The starting design is an antibody Fv that sits across the strands and neighbouring loops of cystatin A, a cysteine protease inhibitor. All structures and binding effects described here are computed, not measured.

Target sequence: MVLGNNFSGRPSSEPLHISKKFPATMMTGGLSDPKPATAEVQHLADQVKPQLESRENKTYQTFTAIIYRTQVVAGTNYFIKVQISDEYIHLKIFQALPHENQHPSLTGYQTGKTRDDPLVYF

Starting design: VH: EVQLVQSGAEVKKPGSSVKVSCKASGGSIRNYIISWVRQAPGQGLEWMGAILPLADKTNYAQKFQGRVTITADESTSTAYMELSSLRSEDTAVYYCARQRVPEQPLDYWGQGTLVTVSS VL: NFMLTQPHSVSESPGKTVTISCTRSSGSIGGKAVQWYQQRPGSAPTTVIYESSNRPSGVPDRFSGSIDSSSNSASLTISGLKTEDEADYYCQSFDSSAEEAIFGGGTKLTVL

The two are predicted to dock like this:
Amino acid sequence: MVLGNNFSGRPSSEPLHISKKFPATMMTGGLSDPKPATAEVQHLADQVKPQLESRENKTYQTFTAIIYRTQVVAGTNYFIKVQISDEYIHLKIFQALPHENQHPSLTGYQTGKTRDDPLVYF
Amino acid sequence: EVQLVQSGAEVKKPGSSVKVSCKASGGSIRNYIISWVRQAPGQGLEWMGAILPLADKTNYAQKFQGRVTITADESTSTAYMELSSLRSEDTAVYYCARQRVPEQPLDYWGQGTLVTVSS
Amino acid sequence: NFMLTQPHSVSESPGKTVTISCTRSSGSIGGKAVQWYQQRPGSAPTTVIYESSNRPSGVPDRFSGSIDSSSNSASLTISGLKTEDEADYYCQSFDSSAEEAIFGGGTKLTVL
């Protein structure tokens, strides 16, 4: 069976009525399995907390890292599930290589998550 | 200090192809995303695609899918962008630029390569 | 893909303040970093704001960036305008679902 992301148009042959996505973003290969957050991961979350609070115009009293995944790039991308209440936020944080001595960057996030929503690439 | 140096201007006929080079000096391209961005005269910036040599992966804007090929040669620290089936609307300055991750800025840009497509 | 919409042009006198908007058509503007580039005629773009509000080294502090969630927009603010600020300005963000960098249409800043 040929699967793909499709539009409502019909090409000429059976494998082609489904639009194709090219494989793998630059970022999708190498995403680790989920792991329990560590003190180091909590520290990373805390370092980007002001950036998140500024972008959301909110102050979070609870900001507890729960699980995380990593992705190797020119440094490391961290995907972190953070508990803020009965709700959760997924963070994407880029950390440059250690010798570059750069602060972690909040490169993306998703609000309105639940405990059971999986950490996925975004 | 990293510099991106691009190949010189080209004049092409419709239907042909062009291949622009982008050589990094002062550093390797292996661990960085090299993006290609074009700008038609008097127009805005348009992202075409990128390569991450470390992962041997490319990604192309939907608009250029099927006409653009981006490659890299790590031994010469050079990235390439080839655009085929050229049309007059492909007349533009073509830039390469370096990026750490897609969510961060394009922080080093080549000088640009003017490609003119005319009969 | 989402779109990033900028005014085509803005103008203001030296010493005054200008704000250039960048409105995102779908999805939250704050969920991804927004970059701002300055491009002078005949030159490649250079970064003036990254990650929505940060300045690279060497960029004057009269350049600032912000997010307004209610209008789903980012803004570049240039205070104390100088004639050398006359340039084209582009916002940019990443569309992770399409895996593309998305540029705004650009804004021509004229300093009268």

Residues are numbered sequentially along each chain, not by an antibody scheme. In CDR-H3, heavy R100, V101 and Q104 gather on target F94, while heavy R100 and E103 form salt bridges with target E100 and K92, respectively. Heavy I33 and L52 lie against target M27, and the backbone of CDR-L1 hydrogen-bonds to target Y109. Each variant is compared with the parent sequence, meaning the best design up to that point.

## Variant 1: light G30P

The binder is changed by light G30P, at a CDR-L1 glycine whose backbone bonds to target Y109. The prediction is no net effect on binding. Proline keeps that bond, and light E99 gains one to the backbone of target M26. The loop appears to tolerate a rigid residue here, but the parent sequence stays unchanged.

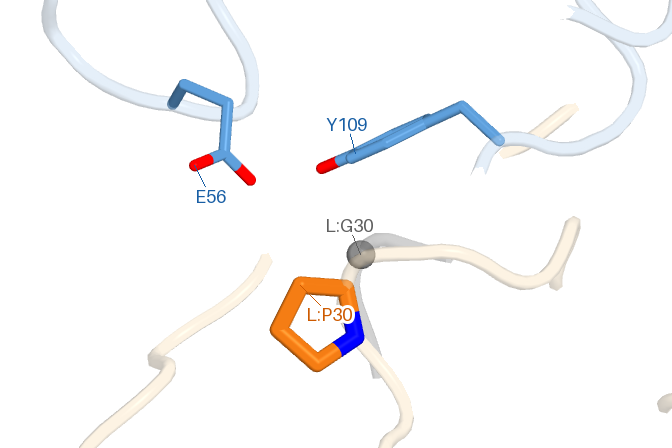
Light G30P is shown with the old residue in gray, the new one in orange, and target E56 and Y109 in blue. Only one of the repeated predictions is pictured each time, with dashes for its possible hydrogen bonds; some don't hold up in repeat predictions, and the text doesn't count them.

## Variant 2: heavy V101L

Heavy V101 rests on target V73 and F94. Swap in V101L and the design ends up a weaker predicted binder. No reliable pose emerges, so it is only an inference that the longer leucine overfills this hydrophobic spot. Valine stays.

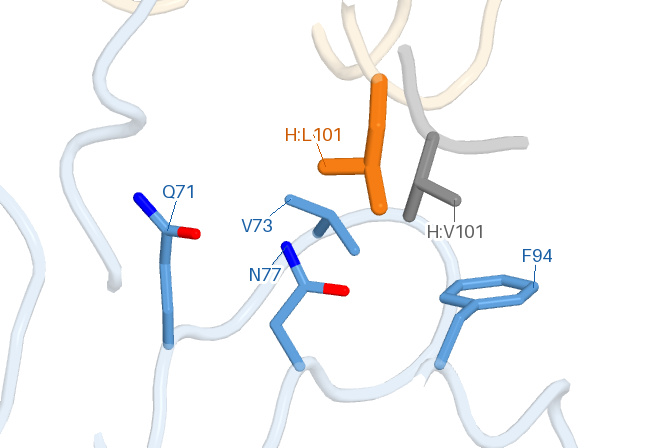
Heavy V101L is shown with target Q71, V73, N77 and F94.

## Variant 3: heavy P102K + light S96D

Heavy P102 grazes target M27, and light S96 lies against target F122. With heavy P102K + light S96D, the modelled grip loosens. The complex cannot be placed with confidence. Losing proline may unsettle CDR-H3, or aspartate may suit its aromatic neighbour poorly; neither substitution is kept.

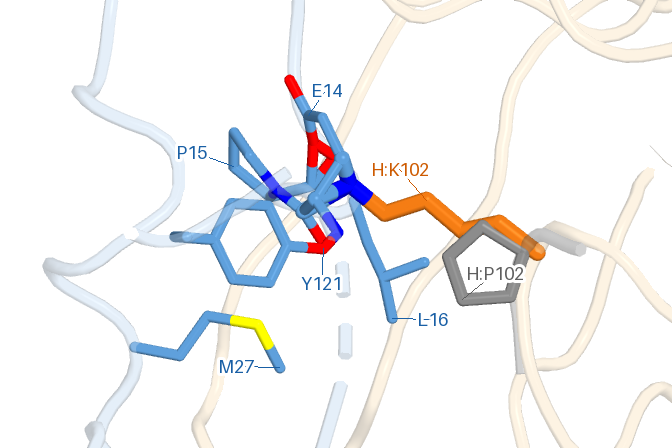
Heavy P102K is shown with target E14, P15, L16, M27 and Y121.

## Variant 4: light G30R

Light G30R replaces the glycine that bonds through its backbone to target Y109. What follows is a large predicted enhancement of binding. Arginine gives up that bond, forms a salt bridge with target E56 and leans on target T111, apparently outweighing repulsion from nearby target K58. The backbone of light K32 also bonds to target R55, and light E99 to the backbone of target M26. This variant becomes the parent sequence.

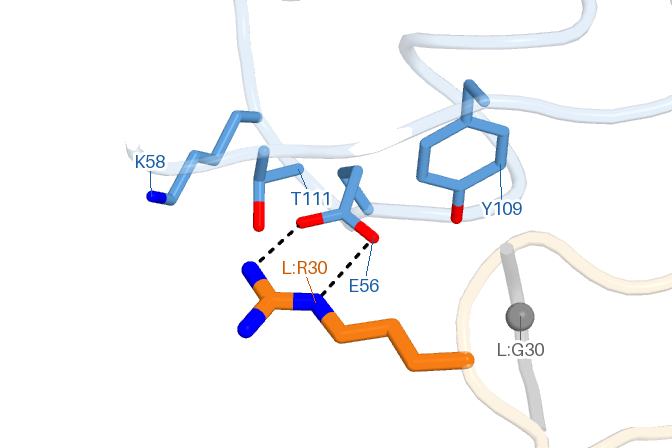
Light G30R is shown with target E56, K58, Y109 and T111.

## Variant 5: light R30S

Light R30 now engages target E56 and T111. Swap in R30S and the computed binding ends up far weaker. Serine only brushes target E56 and Y109, and light E51 loses its hydrogen bond to target S105. Arginine's reach and charge therefore seem to matter, and it is retained.

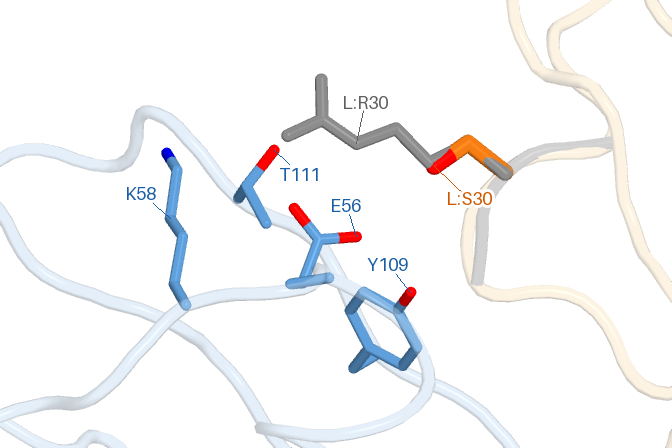
Light R30S is shown with target E56, K58, Y109 and T111.

## Variant 6: heavy K57L + light E99D

Heavy K57 skims target A24, M26 and T28. Light E99 lies on target T25 and M26, and hydrogen-bonds to target Y121 and the backbone of target M26 and M27. The predicted grip of the heavy K57L + light E99D variant loosens sharply.

Leucine remains marginal, aspartate engages only target T25, and light S96 slips off target Y121. Aspartate may be too short for glutamate's bonds, although the two substitutions are not separated. Both are dropped.

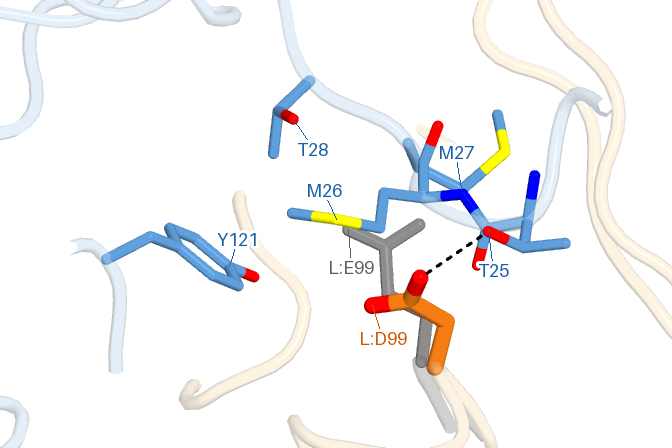
Light E99D is shown with target T25, M26, M27, T28 and Y121.

## Variant 7: heavy Y32R + heavy L54R

The binder is changed by heavy Y32R + heavy L54R. The tyrosine makes glancing contact with target A74 and E100, the leucine with target V72 and V73. Binding is predicted to improve. Heavy R32 forms a salt bridge with target E100, whereas heavy R54 stays peripheral. The new charge pair is a plausible cause, but only the combination is tested, and both substitutions are carried forward.

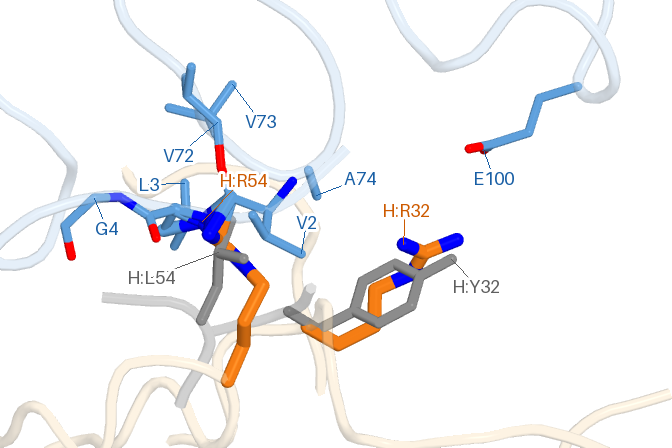
Heavy Y32R + heavy L54R is shown with target V2, L3, G4, V72, V73, A74 and E100.

## Variant 8: light S96M

In the parent sequence, light S96 of CDR-L3 touches target Y121. Swap in S96M and the variant is expected to bind much as the parent does. Methionine covers target Y121 and F122, but packing is lost between heavy N59 and target M27, and between heavy E103 and target K92. Gains and losses may cancel, and serine stays.

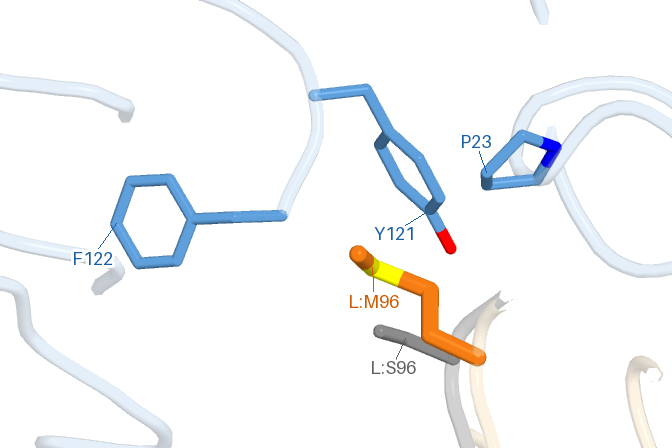
Light S96M is shown with target P23, Y121 and F122.

## Variant 9: heavy A55R

Heavy A55, in CDR-H2, has no lasting contact with the target. The modelled grip of the A55R variant tightens. Arginine lies along target T28 and G29 and hydrogen-bonds to the backbone of target M27. A long hydrogen-bond donor probably suits a loop whose backbone is beyond alanine's reach. The substitution joins the parent sequence.

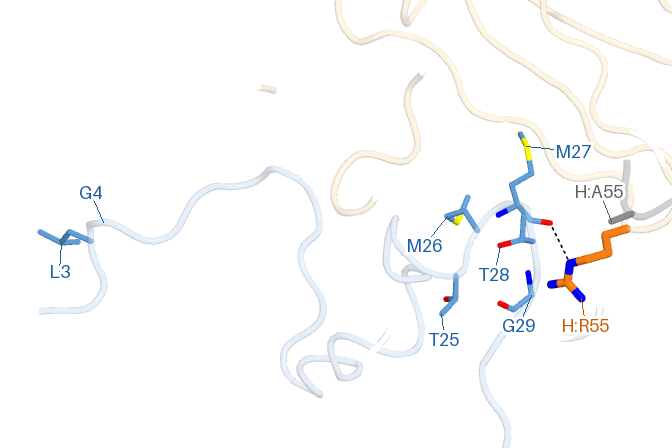
Heavy A55R is shown with target L3, G4, T25, M26, M27, T28 and G29.

## Variant 10: light G31S

Light G31S alters a glycine that pairs backbone to backbone with target Y109. What follows is a large predicted impairment of binding. Serine only skims target T107, G108, Y109 and F122. The backbone bond passes to light R30, and light K32 loses its bond to target R55. This shift suggests that the loop needs glycine's small size or backbone freedom, and glycine is retained.

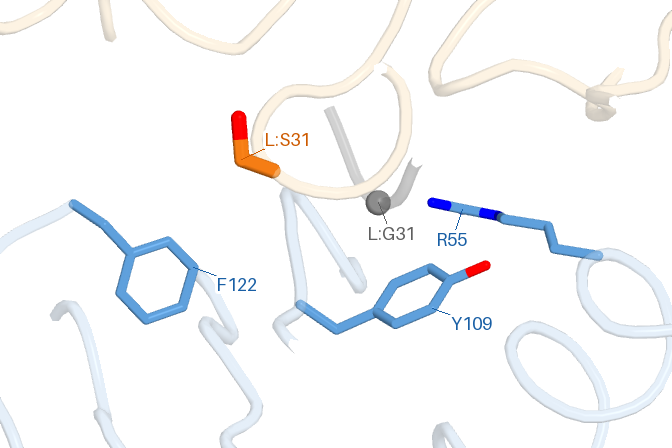
Light G31S is shown with target R55, Y109 and F122.

## Variant 11: light G31V + light S97I

Light G31 bonds to the backbone of target Y109, while light S97 just reaches target P23. Swap in light G31V + light S97I and the design ends up a far weaker predicted binder.

Valine keeps the backbone bond and presses on target Y109; isoleucine finds no stable partner. Light K32 again loses its bond to target R55, and now sits near the like charge of target K92. A side chain at light 31 may disturb its neighbours, though isoleucine could contribute to the loss. Neither is kept.

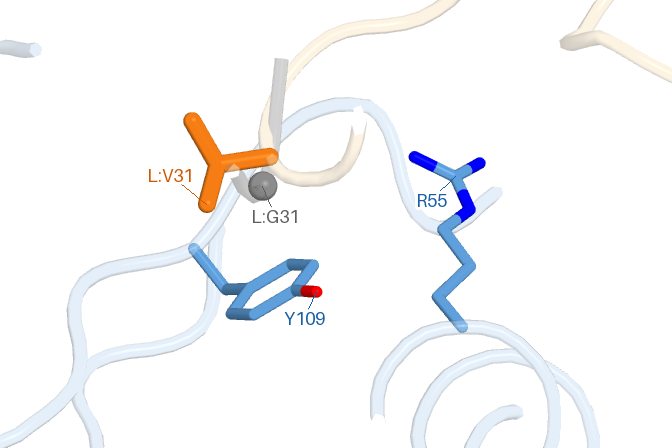
Light G31V is shown with target R55 and Y109.

## Variant 12: light S97T

Light S97T changes only the serine beside target P23. The computed grip neither tightens nor loosens. Threonine makes no persistent contact, and serine stays. This tolerance points toward valine as the main problem in the preceding variant, without clearing isoleucine.

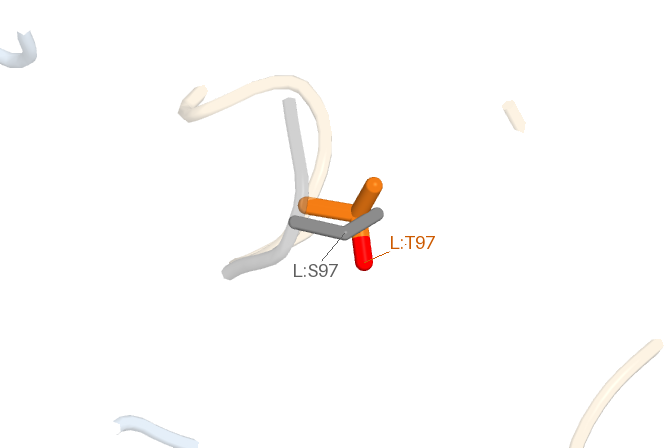
Light S97T is shown with no target residue near enough to draw.

## Variant 13: light N54K

The binder is changed by light N54K, at a CDR-L2 position without a regular partner on the target. The predicted result is enhanced binding. Lysine hydrogen-bonds to Q51 in a target helix, and light R30 gains a bond to target T111. The longer side chain probably spans a gap that asparagine cannot, and it is carried forward.

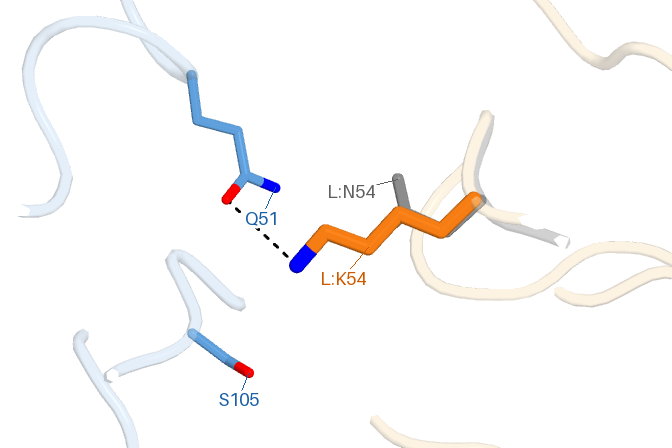
Light N54K is shown with target Q51 and S105.

## Variant 14: heavy K57Y

Heavy K57 now rests against target M27. Swap in K57Y and the modelled binding ends up weaker. Tyrosine spreads over target T25, M26 and M27, but heavy R55 loses its bond to the backbone of target M27. Heavy A50 also parts from target M27, and heavy N31 from target A74. The ring seems to displace more useful contacts than it makes, and lysine stays.

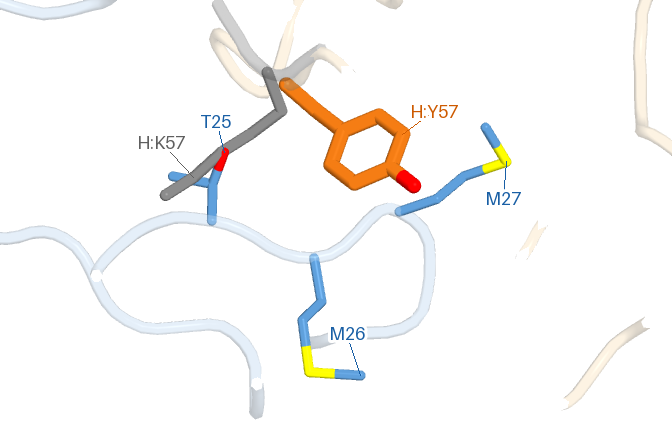
Heavy K57Y is shown with target T25, M26 and M27, the old binder laid onto the new pose.

## Variant 15: heavy E103Y

Heavy E103 lies against target K92 and T107, forming a salt bridge with the lysine. The predicted grip of the E103Y variant loosens greatly. There is no dependable pose to explain why, but tyrosine removes the complementary charge and may crowd the strands. Glutamate is retained.

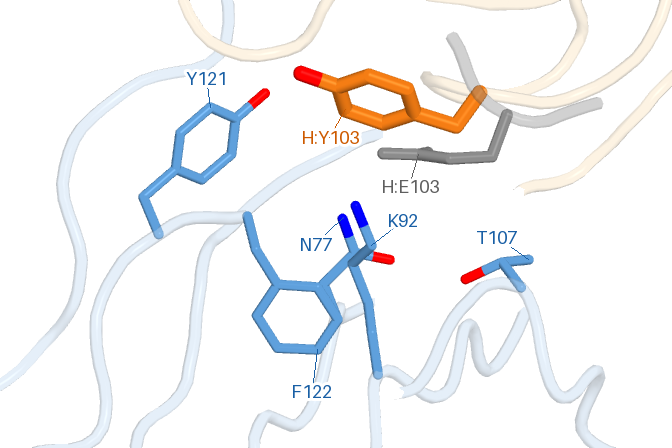
Heavy E103Y is laid onto the parent's pose, with target N77, K92, T107, Y121 and F122.

## The final design and what the target favors

Variant 13 is the best overall, with a confidently modelled interface and far better predicted binding than the start. It carries heavy Y32R + L54R + A55R and light G30R + N54K.

Final design: VH: EVQLVQSGAEVKKPGSSVKVSCKASGGSIRNRIISWVRQAPGQGLEWMGAILPRRDKTNYAQKFQGRVTITADESTSTAYMELSSLRSEDTAVYYCARQRVPEQPLDYWGQGTLVTVSS VL: NFMLTQPHSVSESPGKTVTISCTRSSGSIRGKAVQWYQQRPGSAPTTVIYESSKRPSGVPDRFSGSIDSSSNSASLTISGLKTEDEADYYCQSFDSSAEEAIFGGGTKLTVL

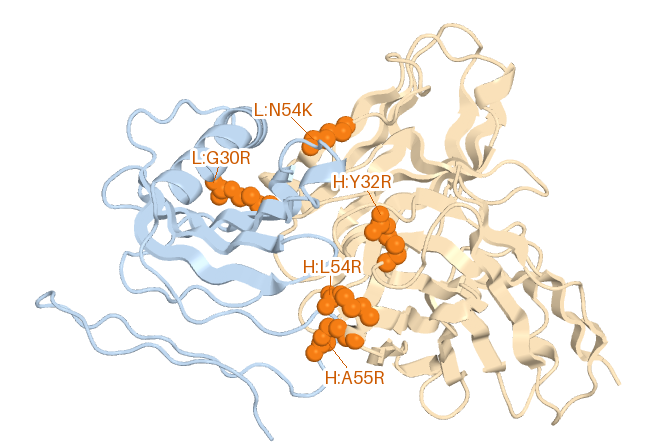
The final complex is shown with the target in pale blue, the binder in pale orange, and side chains that differ from the start as orange spheres.

At the centre, the predictions favor a compact hydrophobic valine at heavy 101 against target V73 and F94, flanked by a positive heavy R100 for target E100 and a negative heavy E103 for target K92. Target M27 takes nonpolar packing from heavy I33, A50 and L52, while the long polar side chains of heavy R55 and light E99 bond to its backbone.

Around this core, they favor long, basic side chains that reach a specific partner: light R30 for target E56, light K54 for target Q51, and heavy R32, tested only together with heavy R54, for target E100. Light 31 is best left as glycine, its backbone paired with target Y109.

They disfavor added bulk at light 31 or heavy 101, tyrosine at heavy 57 or 103, a short residue at light 30 and, less certainly, a shorter acid at light 99. Extra packing, as at light 96 or heavy 57, brings no predicted benefit in these variants, where it comes with contacts lost elsewhere.